Mutations in a Minibinder Against a MerR Family Regulator

The target is a bacterial DNA-binding transcriptional regulator of the MerR family.

Target sequence: MKISELCKRTGLSKDGIRHYEQLGLIHSQRQPAGTRFYQDYDEDSLERIEIIQCGKSCGFTLKEIKNIFDCSETDALTLTELRPFLLEKLGELEQRAQEIERMKAIIQRNLADEGC

Starting binder sequence: MTLKEFRDNMALLNAGLIYYAMDENGNLFFVLWPNGEDEYEILVTVKPDDEYYAAVYATYEARIEARLQQ

Predicted structure:
């Protein structure tokens, strides 16, 4: 598919698609059109964008998502391949939750004591 | 590519008027891609043996690294 159709199907801008391609998160084939060119994106690119959007909603950075894609040995990302990355993210989120609870306790104590 | 071409294309890139592309062989391209169009033009090709390649690649890499942190 061409970039306009990929934008329509994903809700991303052309700049967003180009950013993901420049980062190596999606791939395309350059095709000639007379003196000009267009990029041909496949269904794998559409699937990768869906995974990127889901991963970002879970707090993964684009760098972390790229590392996940680069470690996959297949065209399709399986749950078995994804599991160690999900477990690592969960551990990070649990650690952040503990830090947040400590910060809340400090604020709550100060509000009760008015000792600020 | 010449010093003038390097300067002019970098200015256009920073203004958001043109884009980078890179192929599997490491060739860098400055491309003109009009809004709402599927087709684009290659303005300049910078091959790995070009005297400006290192400077163009360093800028390309820095922009990618900055975006990866987002």
């Amino acid at each position: 598919m061409k970039i306009s159709e990929l934008c329509k199907r994903t809700g991303l801008s052309k700049d967003g698609i180009r950013h993901y391609e420049q980062l190596g998160l999606i791939h395309s084939q350059r095709q000639p059109a007379g003196t000009r060119f267009y990029q041909d994106y496949d269904e794998d690119s559409l699937e990768r964008i869906e995974i990127i959007q889901c991963g970002k909603s879970c707090g993964f950075t684009l760098k972390e998502i790229k590392n996940i894609f680069d470690c996959s040995e297949t065209d399709a990302l399986t749950l078995t391949e994804l599991r160690p990355f999900l477990l690592e993210k969960l551990g990070e989120l649990e650690q952040r939750a503990q830090e947040i609870e400590r910060m809340k306790a400090i604020i709550q104590r100060n509000l009760a004591d008015e000792g600020c | 590519m010449t010093l003038k071409e390097f300067r002019d294309n970098m200015a256009l890139l920073n203004a958001g008027l043109i884009y980078y592309a890179m192929d599997e062989n490491g060739n860098l391209f400055f491309v003109l891609w009009p809004n709402g169009e599927d087709e684009y033009e290659i303005l300049v090709t910078v091959k790995p043996d070009d005297e400006y390649y290192a400077a163009v690649y360093a800028t390309y890499e820095a922009r990618i690294e900055a975006r990866l942190q987002q």

Every structure and every change in binding described here comes from prediction, not measurement.

Problem: Suppose we make Y40I and L68W in the binder. Is it worth it?

Solution: Probably not; binding is predicted to fall sharply. Binder Y40, on strand 3, lies against target R30, F37, Y38 and Q39, pairs backbones with F37 and hydrogen-bonds to Q39. Binder L68, on helix 2, touches target L23, K63 and K66. The candidate cannot be placed reliably on the target, so contacts cannot tell us which mutation is responsible. We keep the starting design.

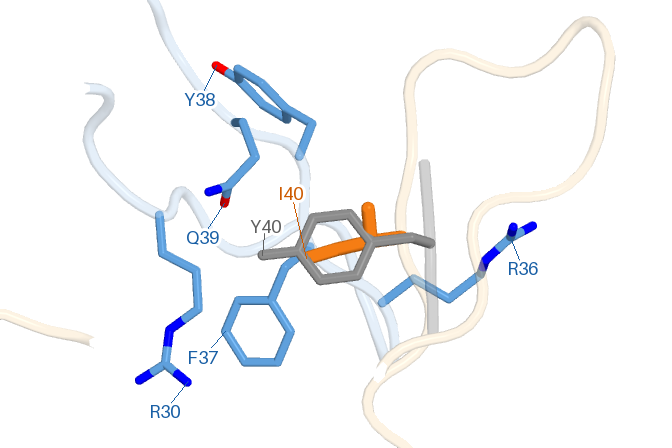
Y40I beside target R30, F37, Y38 and Q39, with the old side chain gray, the new one orange and target residues blue. Each close-up shows one of several predicted models, with close polar atoms joined by dashes; the discussion ignores those that don't recur across predictions.

Problem: Does A21S with Y40F help or hurt?

Solution: Neither, by prediction. Binder position 21, on strand 1, makes no lasting target contact either way. Binder F40 keeps tyrosine's packing and backbone pairing but, lacking the hydroxyl, loses the hydrogen bond to target Q39. Binder R67 also loses its bond to target Q22. Neither mutation is kept.

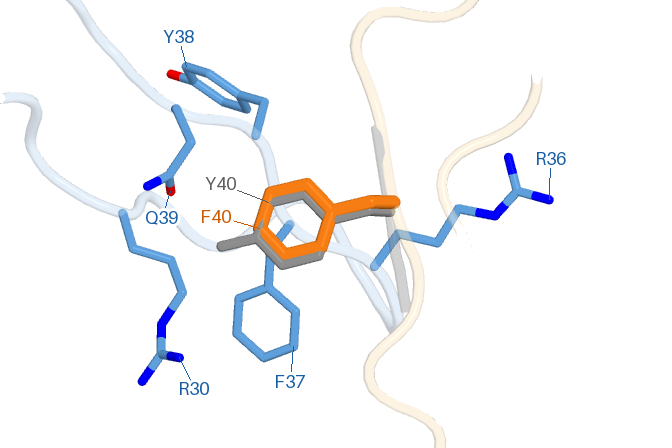
Y40F among target R30, F37, Y38 and Q39.

Problem: Is the effect of Y40F alone on affinity positive, negative, or null?

Solution: Null, as modelled. Again the ring keeps its neighbors while the hydrogen bond to target Q39 disappears. This suggests that the ring matters more than its hydroxyl. The starting design stays.

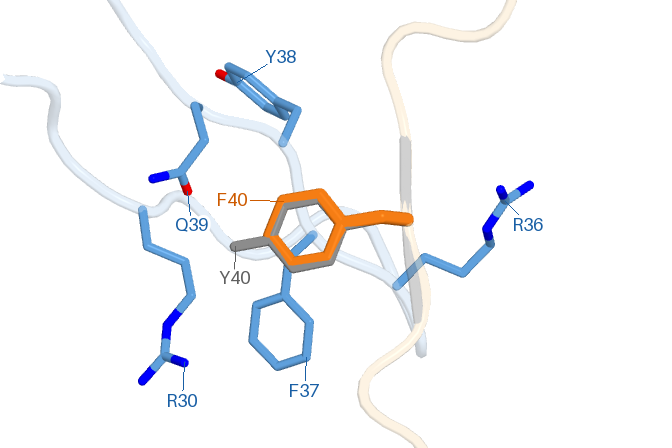
Y40F with target R30 and the stretch from R36 to Q39.

Problem: What do Y40V and Y60S together do to affinity for the target?

Solution: They greatly lower predicted affinity and are dropped. Binder Y60, on helix 2, only grazes target Q22, whereas binder Y40 is closely surrounded. A small valine plausibly cannot cover the ring's surface, but that is an inference: the mutations come together, and there is no dependable model of the complex.

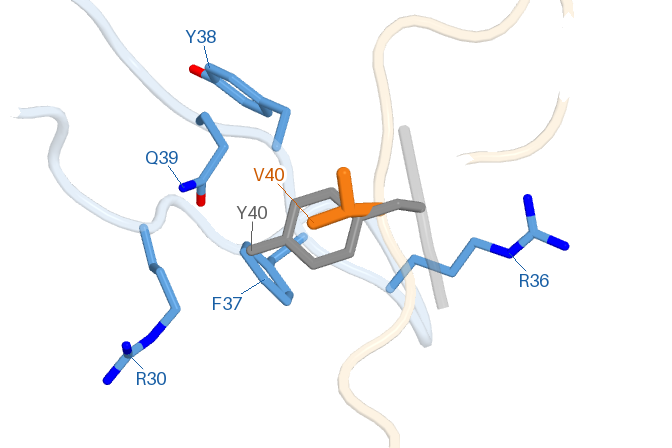
Y40V near target R30, F37, Y38 and Q39.

Problem: Consider N35E with I64L. Is the pair worth making?

Solution: Not for binding; no change is expected. Binder loop position 35 just brushes target K14 before and after. On helix 2, leucine meets target Q22 and L23 as isoleucine does, reasonably enough for hydrophobic side chains of equal size. Hydrogen bonds from binder R67 to target Q22 and binder L68 to target K63 disappear without evident net cost. We keep neither mutation.

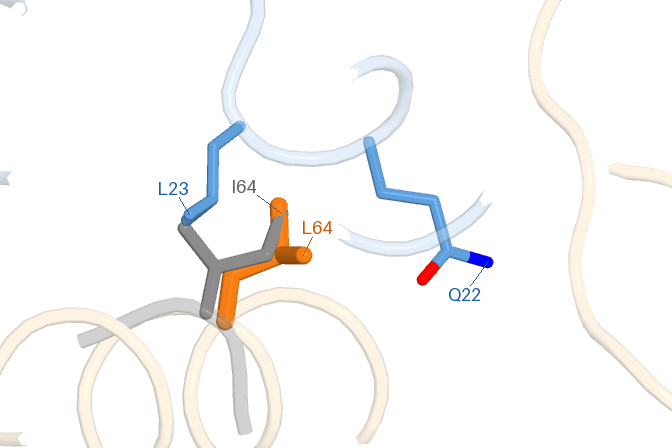
I64L next to target Q22 and L23.

Problem: Do N35H, L68I and Q69F together help or hurt?

Solution: They hurt predicted binding. Binder N35 and Q69 only skim target K14 and K63, respectively, so L68 has the most contact to lose. With the candidate's placement uncertain, however, the cause stays open. The start remains the best design so far.

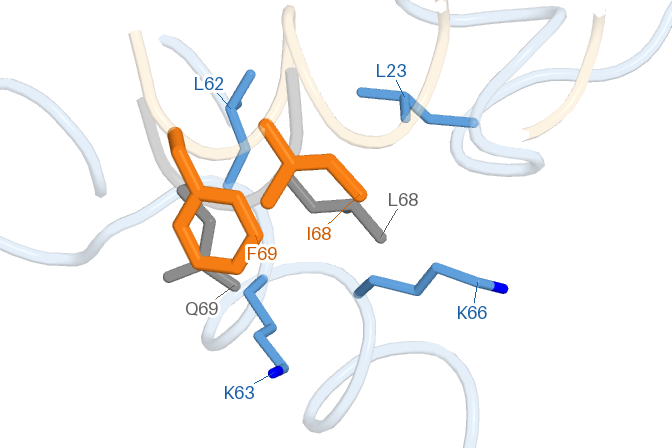
L68I and Q69F with target L23, L62, K63 and K66.

Problem: Is the effect of E41D with E65F positive, negative, or null?

Solution: Null for predicted affinity. On strand 3, binder D41 gains packing and a salt bridge with target R36, where E41 has no stable contact. On helix 2, F65 gives up the salt bridge to target K63. Binder Y19 also gains packing against target K14 and D15. Gains and losses may cancel, and the candidate is set aside.

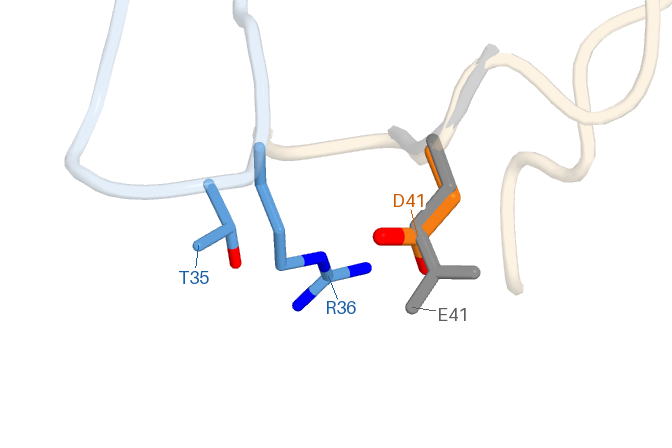
E41D beside target T35 and R36.

Problem: Tell me what Y40W does to affinity for the target.

Solution: It lowers predicted affinity steeply. Tyrosine's fit around target F37 gives way to a complex that cannot be modelled with confidence. Since phenylalanine is tolerated and tryptophan is not, the site probably suits a single six-membered ring better than a bulkier fused one. Y40 stays.

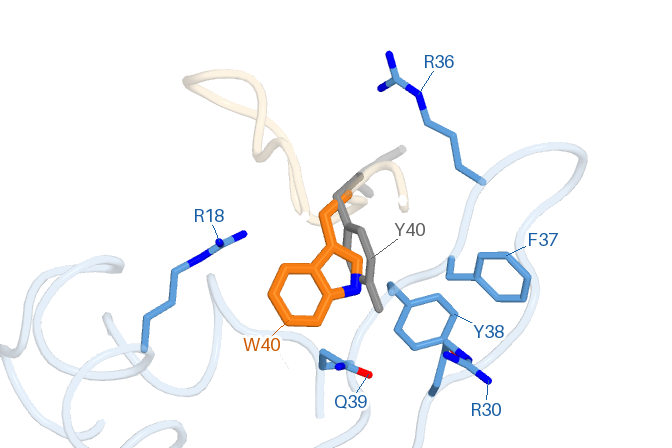
Y40W among target R18, R30, F37, Y38 and Q39.

Problem: Suppose we make R67I and L68A. Is it worth it?

Solution: Probably, yes. A large gain in binding is predicted. On helix 2, binder I67 gives up arginine's hydrogen bonds to target H19 and Q22 but still rests on H19 and L23. Binder A68 keeps its packing and backbone bond with target K63 while leaving L23 and K66. Elsewhere, binder Y19 shifts its packing from target R18 to K14, and binder I64 leaves target L23.

Contacts are mostly lost, so they do not readily explain the gain. Perhaps a compact hydrophobic residue suits this patch better than a long, charged one, but neither mutation is tested alone. Both enter the best design so far.

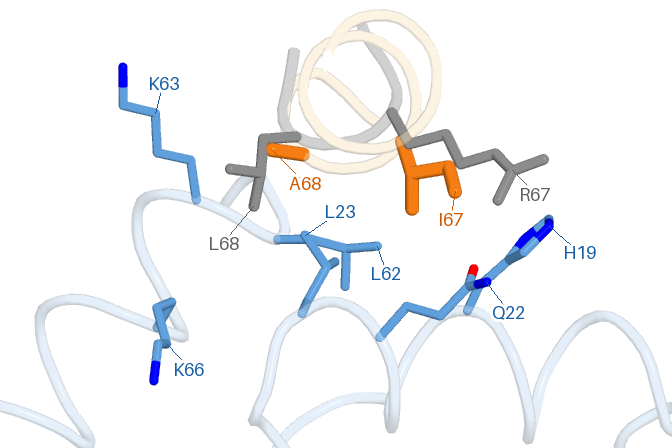
R67I and L68A with target H19, Q22, L23, K63 and K66.

Problem: Does adding E37S, I42V and A68L help or hurt?

Solution: It hurts, according to the prediction. Binder loop residue 37 loses its salt bridge to target R36 and merely grazes target I3. Binder V42, on strand 3, still touches target F37. Binder L68 regains target L23 but loses the backbone bond to K63, and binder Y20 loses its backbone bond to target Q22. Any of these polar losses could contribute. We keep the R67I, L68A design.

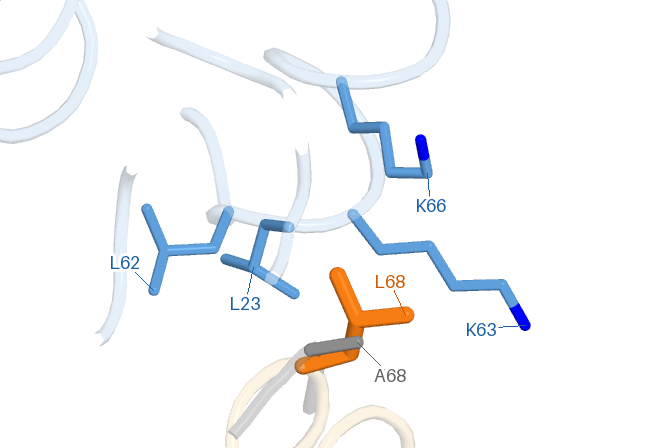
A68L near target L23, L62, K63 and K66.

Problem: Is the effect of Y20L on affinity positive, negative, or null?

Solution: Positive, as computed. This strand 1 residue keeps a backbone hydrogen bond with target Q22 and loses the one with R18. Binder Y19 trades its contacts with target K14 and D15 for packing against R18, while binder E39 and Q70 gain backbone bonds with target R36 and L62, respectively. The benefit may therefore be indirect, through a change in how the binder sits. Y20L is carried forward.

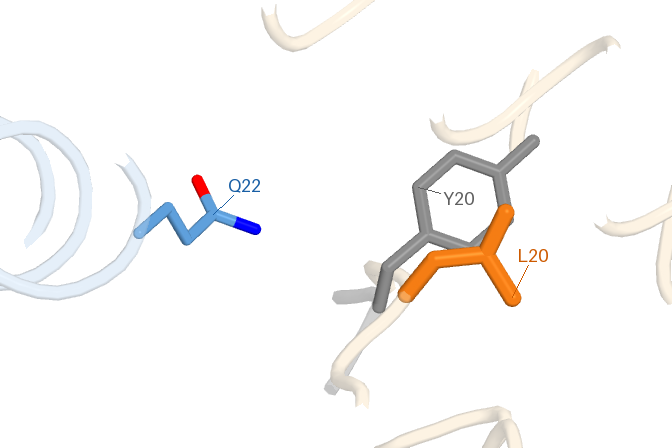
Y20L beside target Q22.

Problem: What does N35E by itself do to affinity?

Solution: It leaves predicted affinity essentially unchanged. A glutamate near target K14 might seem to promise a salt bridge, but it hardly reaches the lysine, just like the asparagine it replaces. The best design so far stands.

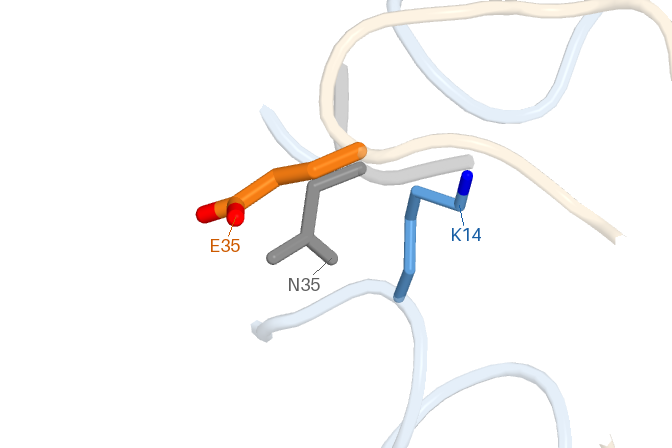
N35E beside target K14.

Problem: Consider F29E, N35E and I64T together. Are they worth making?

Solution: Probably, yes; binding is predicted to improve. On strand 2, binder F29 scarcely meets target R30, whereas E29 forms a salt bridge with it. Binder T64 replaces packing against target Q22 with a hydrogen bond, and binder E35 stays peripheral. Binder Y60 settles against target Q22 as binder L20 loses its bond there, and binder A68 gains packing with target L23 and a backbone bond with L62.

Because N35E alone is neutral, matching polar partners at 29 and 64 is the likelier explanation, though we cannot divide the credit. All three mutations are carried forward.

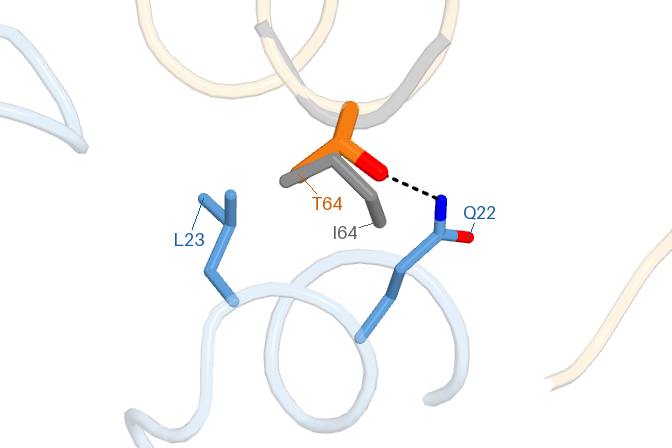
I64T with target Q22 and L23.

Problem: Do E39D, T64K and Q69E help or hurt?

Solution: Neither; predicted binding is about the same. The shorter binder loop residue D39 holds on to target R36 but loses A33. Binder K64 swaps its hydrogen bond for packing against target Q22 and L23, binder E69 gains a salt bridge to target K63, and binder Y19 leaves target R18. These trades may balance, and none is kept.

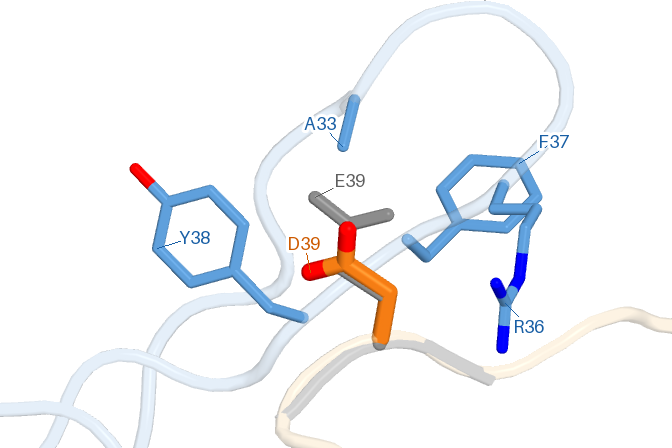
E39D near target A33, R36, F37 and Y38.

Problem: Is the effect of Y19E with Y40D positive, negative, or null?

Solution: Strongly negative for predicted affinity. On strand 1, binder E19 loses tyrosine's contact with target R18. Binder D40 forms a salt bridge to that arginine and still pairs backbones with target F37, but the ring's packing and the hydrogen bonds to target R30 and Q39 vanish. Binder W33 also loses target I3, Q39 and its backbone bond with K14. A charge pair apparently cannot replace so much aromatic contact, and both tyrosines stay.

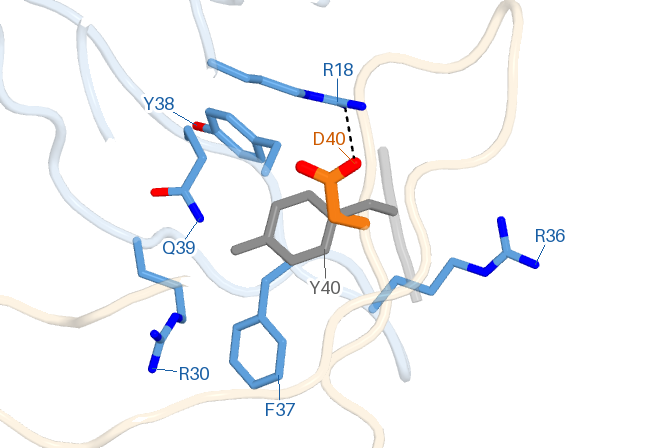
Y40D among target R18, R30, F37, Y38 and Q39.

Problem: Tell me what E29D does to affinity for the target.

Solution: It leaves it about where it is, by prediction. Aspartate keeps the salt bridge to target R30 despite being shorter, which suggests that either acid has enough reach. We retain E29.

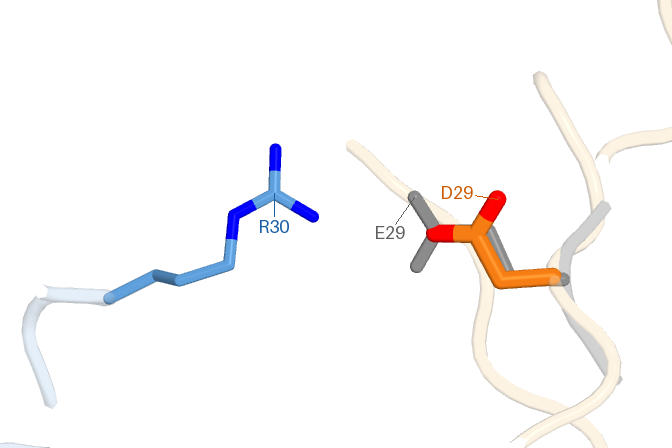
E29D beside target R30.

Problem: Suppose we make G36D, E39W and I42F. Is it worth it?

Solution: Probably not; binding is predicted to fall. Binder loop position 36 stays at the fringe of target K14. Binder W39 lies against target R36 and Y38, giving up A33 and the backbone bond to R36, while binder F42 touches target R30 as well as F37. Binder E35 and E37 gain backbone bonds with target K14, but binder W33 loses its hold on that lysine. The loop may be rearranging at a cost, and we discard the candidate.

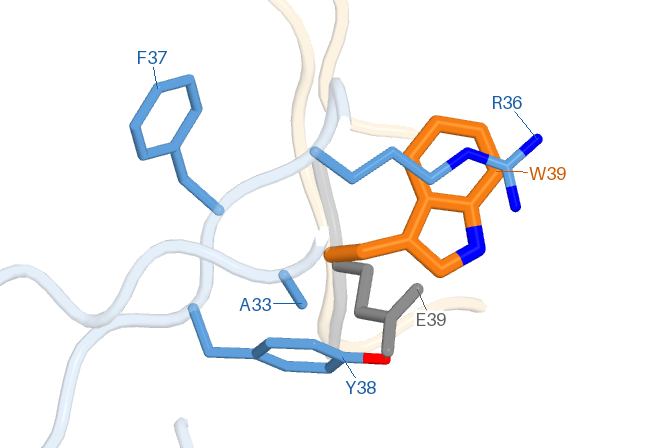
E39W with target A33, R36, F37 and Y38.

Problem: Does I42W with I67T help or hurt?

Solution: It hurts predicted binding badly. Binder W42 touches target F37 just as isoleucine does, finding no new partner for its bulk. The smaller, polar binder T67 keeps target H19 but loses L23. Binder Y60 and T64 also lose their contacts with target Q22, and binder Y19 leaves target R18. Lost hydrophobic contact at 67, crowding at 42, or both could be responsible. Neither mutation is kept.

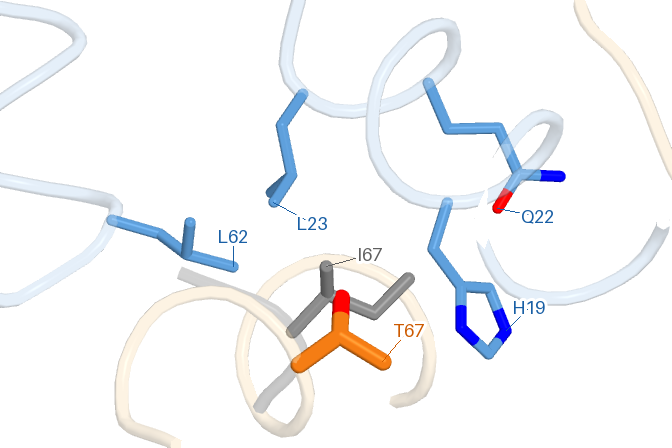
I67T near target H19, Q22, L23 and L62.

Problem: Is the effect of W33Y with I67F positive, negative, or null?

Solution: Negative for modelled affinity. In the binder loop, Y33 still meets target I3, K14 and R18, but loses Q39 and the backbone bond with K14. Binder F67 adds target Q22 to H19 and L23, while binder A68 loses target L23. Tryptophan's broader ring may span its site better, although the paired mutations leave that unproven. The best design so far stands.

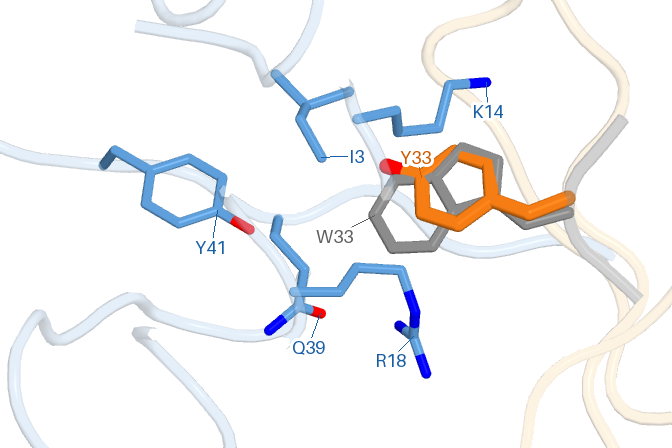
W33Y among target I3, K14, R18, Q39 and Y41.

The best design overall carries Y20L, F29E, N35E, I64T, R67I and L68A. It is predicted to bind far better than the start, and its interface is modelled with confidence.

Final binder sequence: MTLKEFRDNMALLNAGLIYLAMDENGNLEFVLWPEGEDEYEILVTVKPDDEYYAAVYATYEARTEAIAQQ

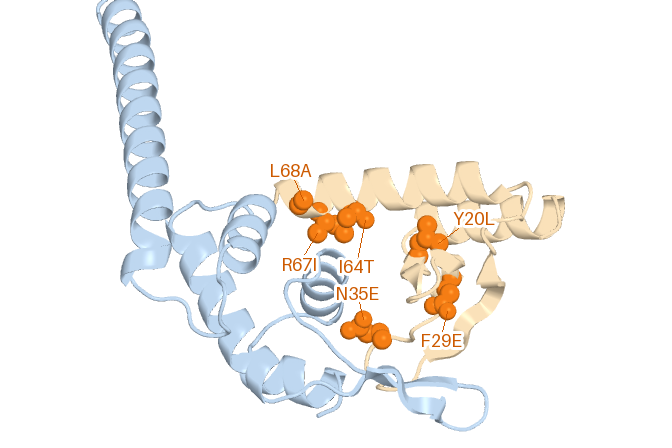
The whole final complex, with the target pale blue, the binder pale orange and side chains that differ from the start as orange spheres.

What, then, does this target want from a binder? The predictions favor a single aromatic ring, tyrosine or phenylalanine, at binder position 40, where strand 3 pairs with target F37. Around it they favor tryptophan at 33, spanning target I3, K14, R18 and Q39, tyrosine at 19 against target R18, and isoleucine at 42 against target F37, though these preferences rest on combined mutations. Acidic side chains face the target's positive charges: glutamate or aspartate at 29 for R30, and glutamates at 37 and 65 for R36 and K63.

Along helix 2, the predictions favor isoleucine at 67 together with alanine at 68, covering target H19, L23 and K63. Threonine at 64 offers target Q22 a hydrogen bond, although that position appears tolerant. On strand 1, leucine at 20 improves predicted binding on its own.

The predictions argue against tryptophan at binder position 40. They also disfavor combinations that remove the ring at 40, enlarge 42, shrink 33 or put threonine at 67, and they give little reason to add a salt bridge at the price of well-fitted aromatic packing.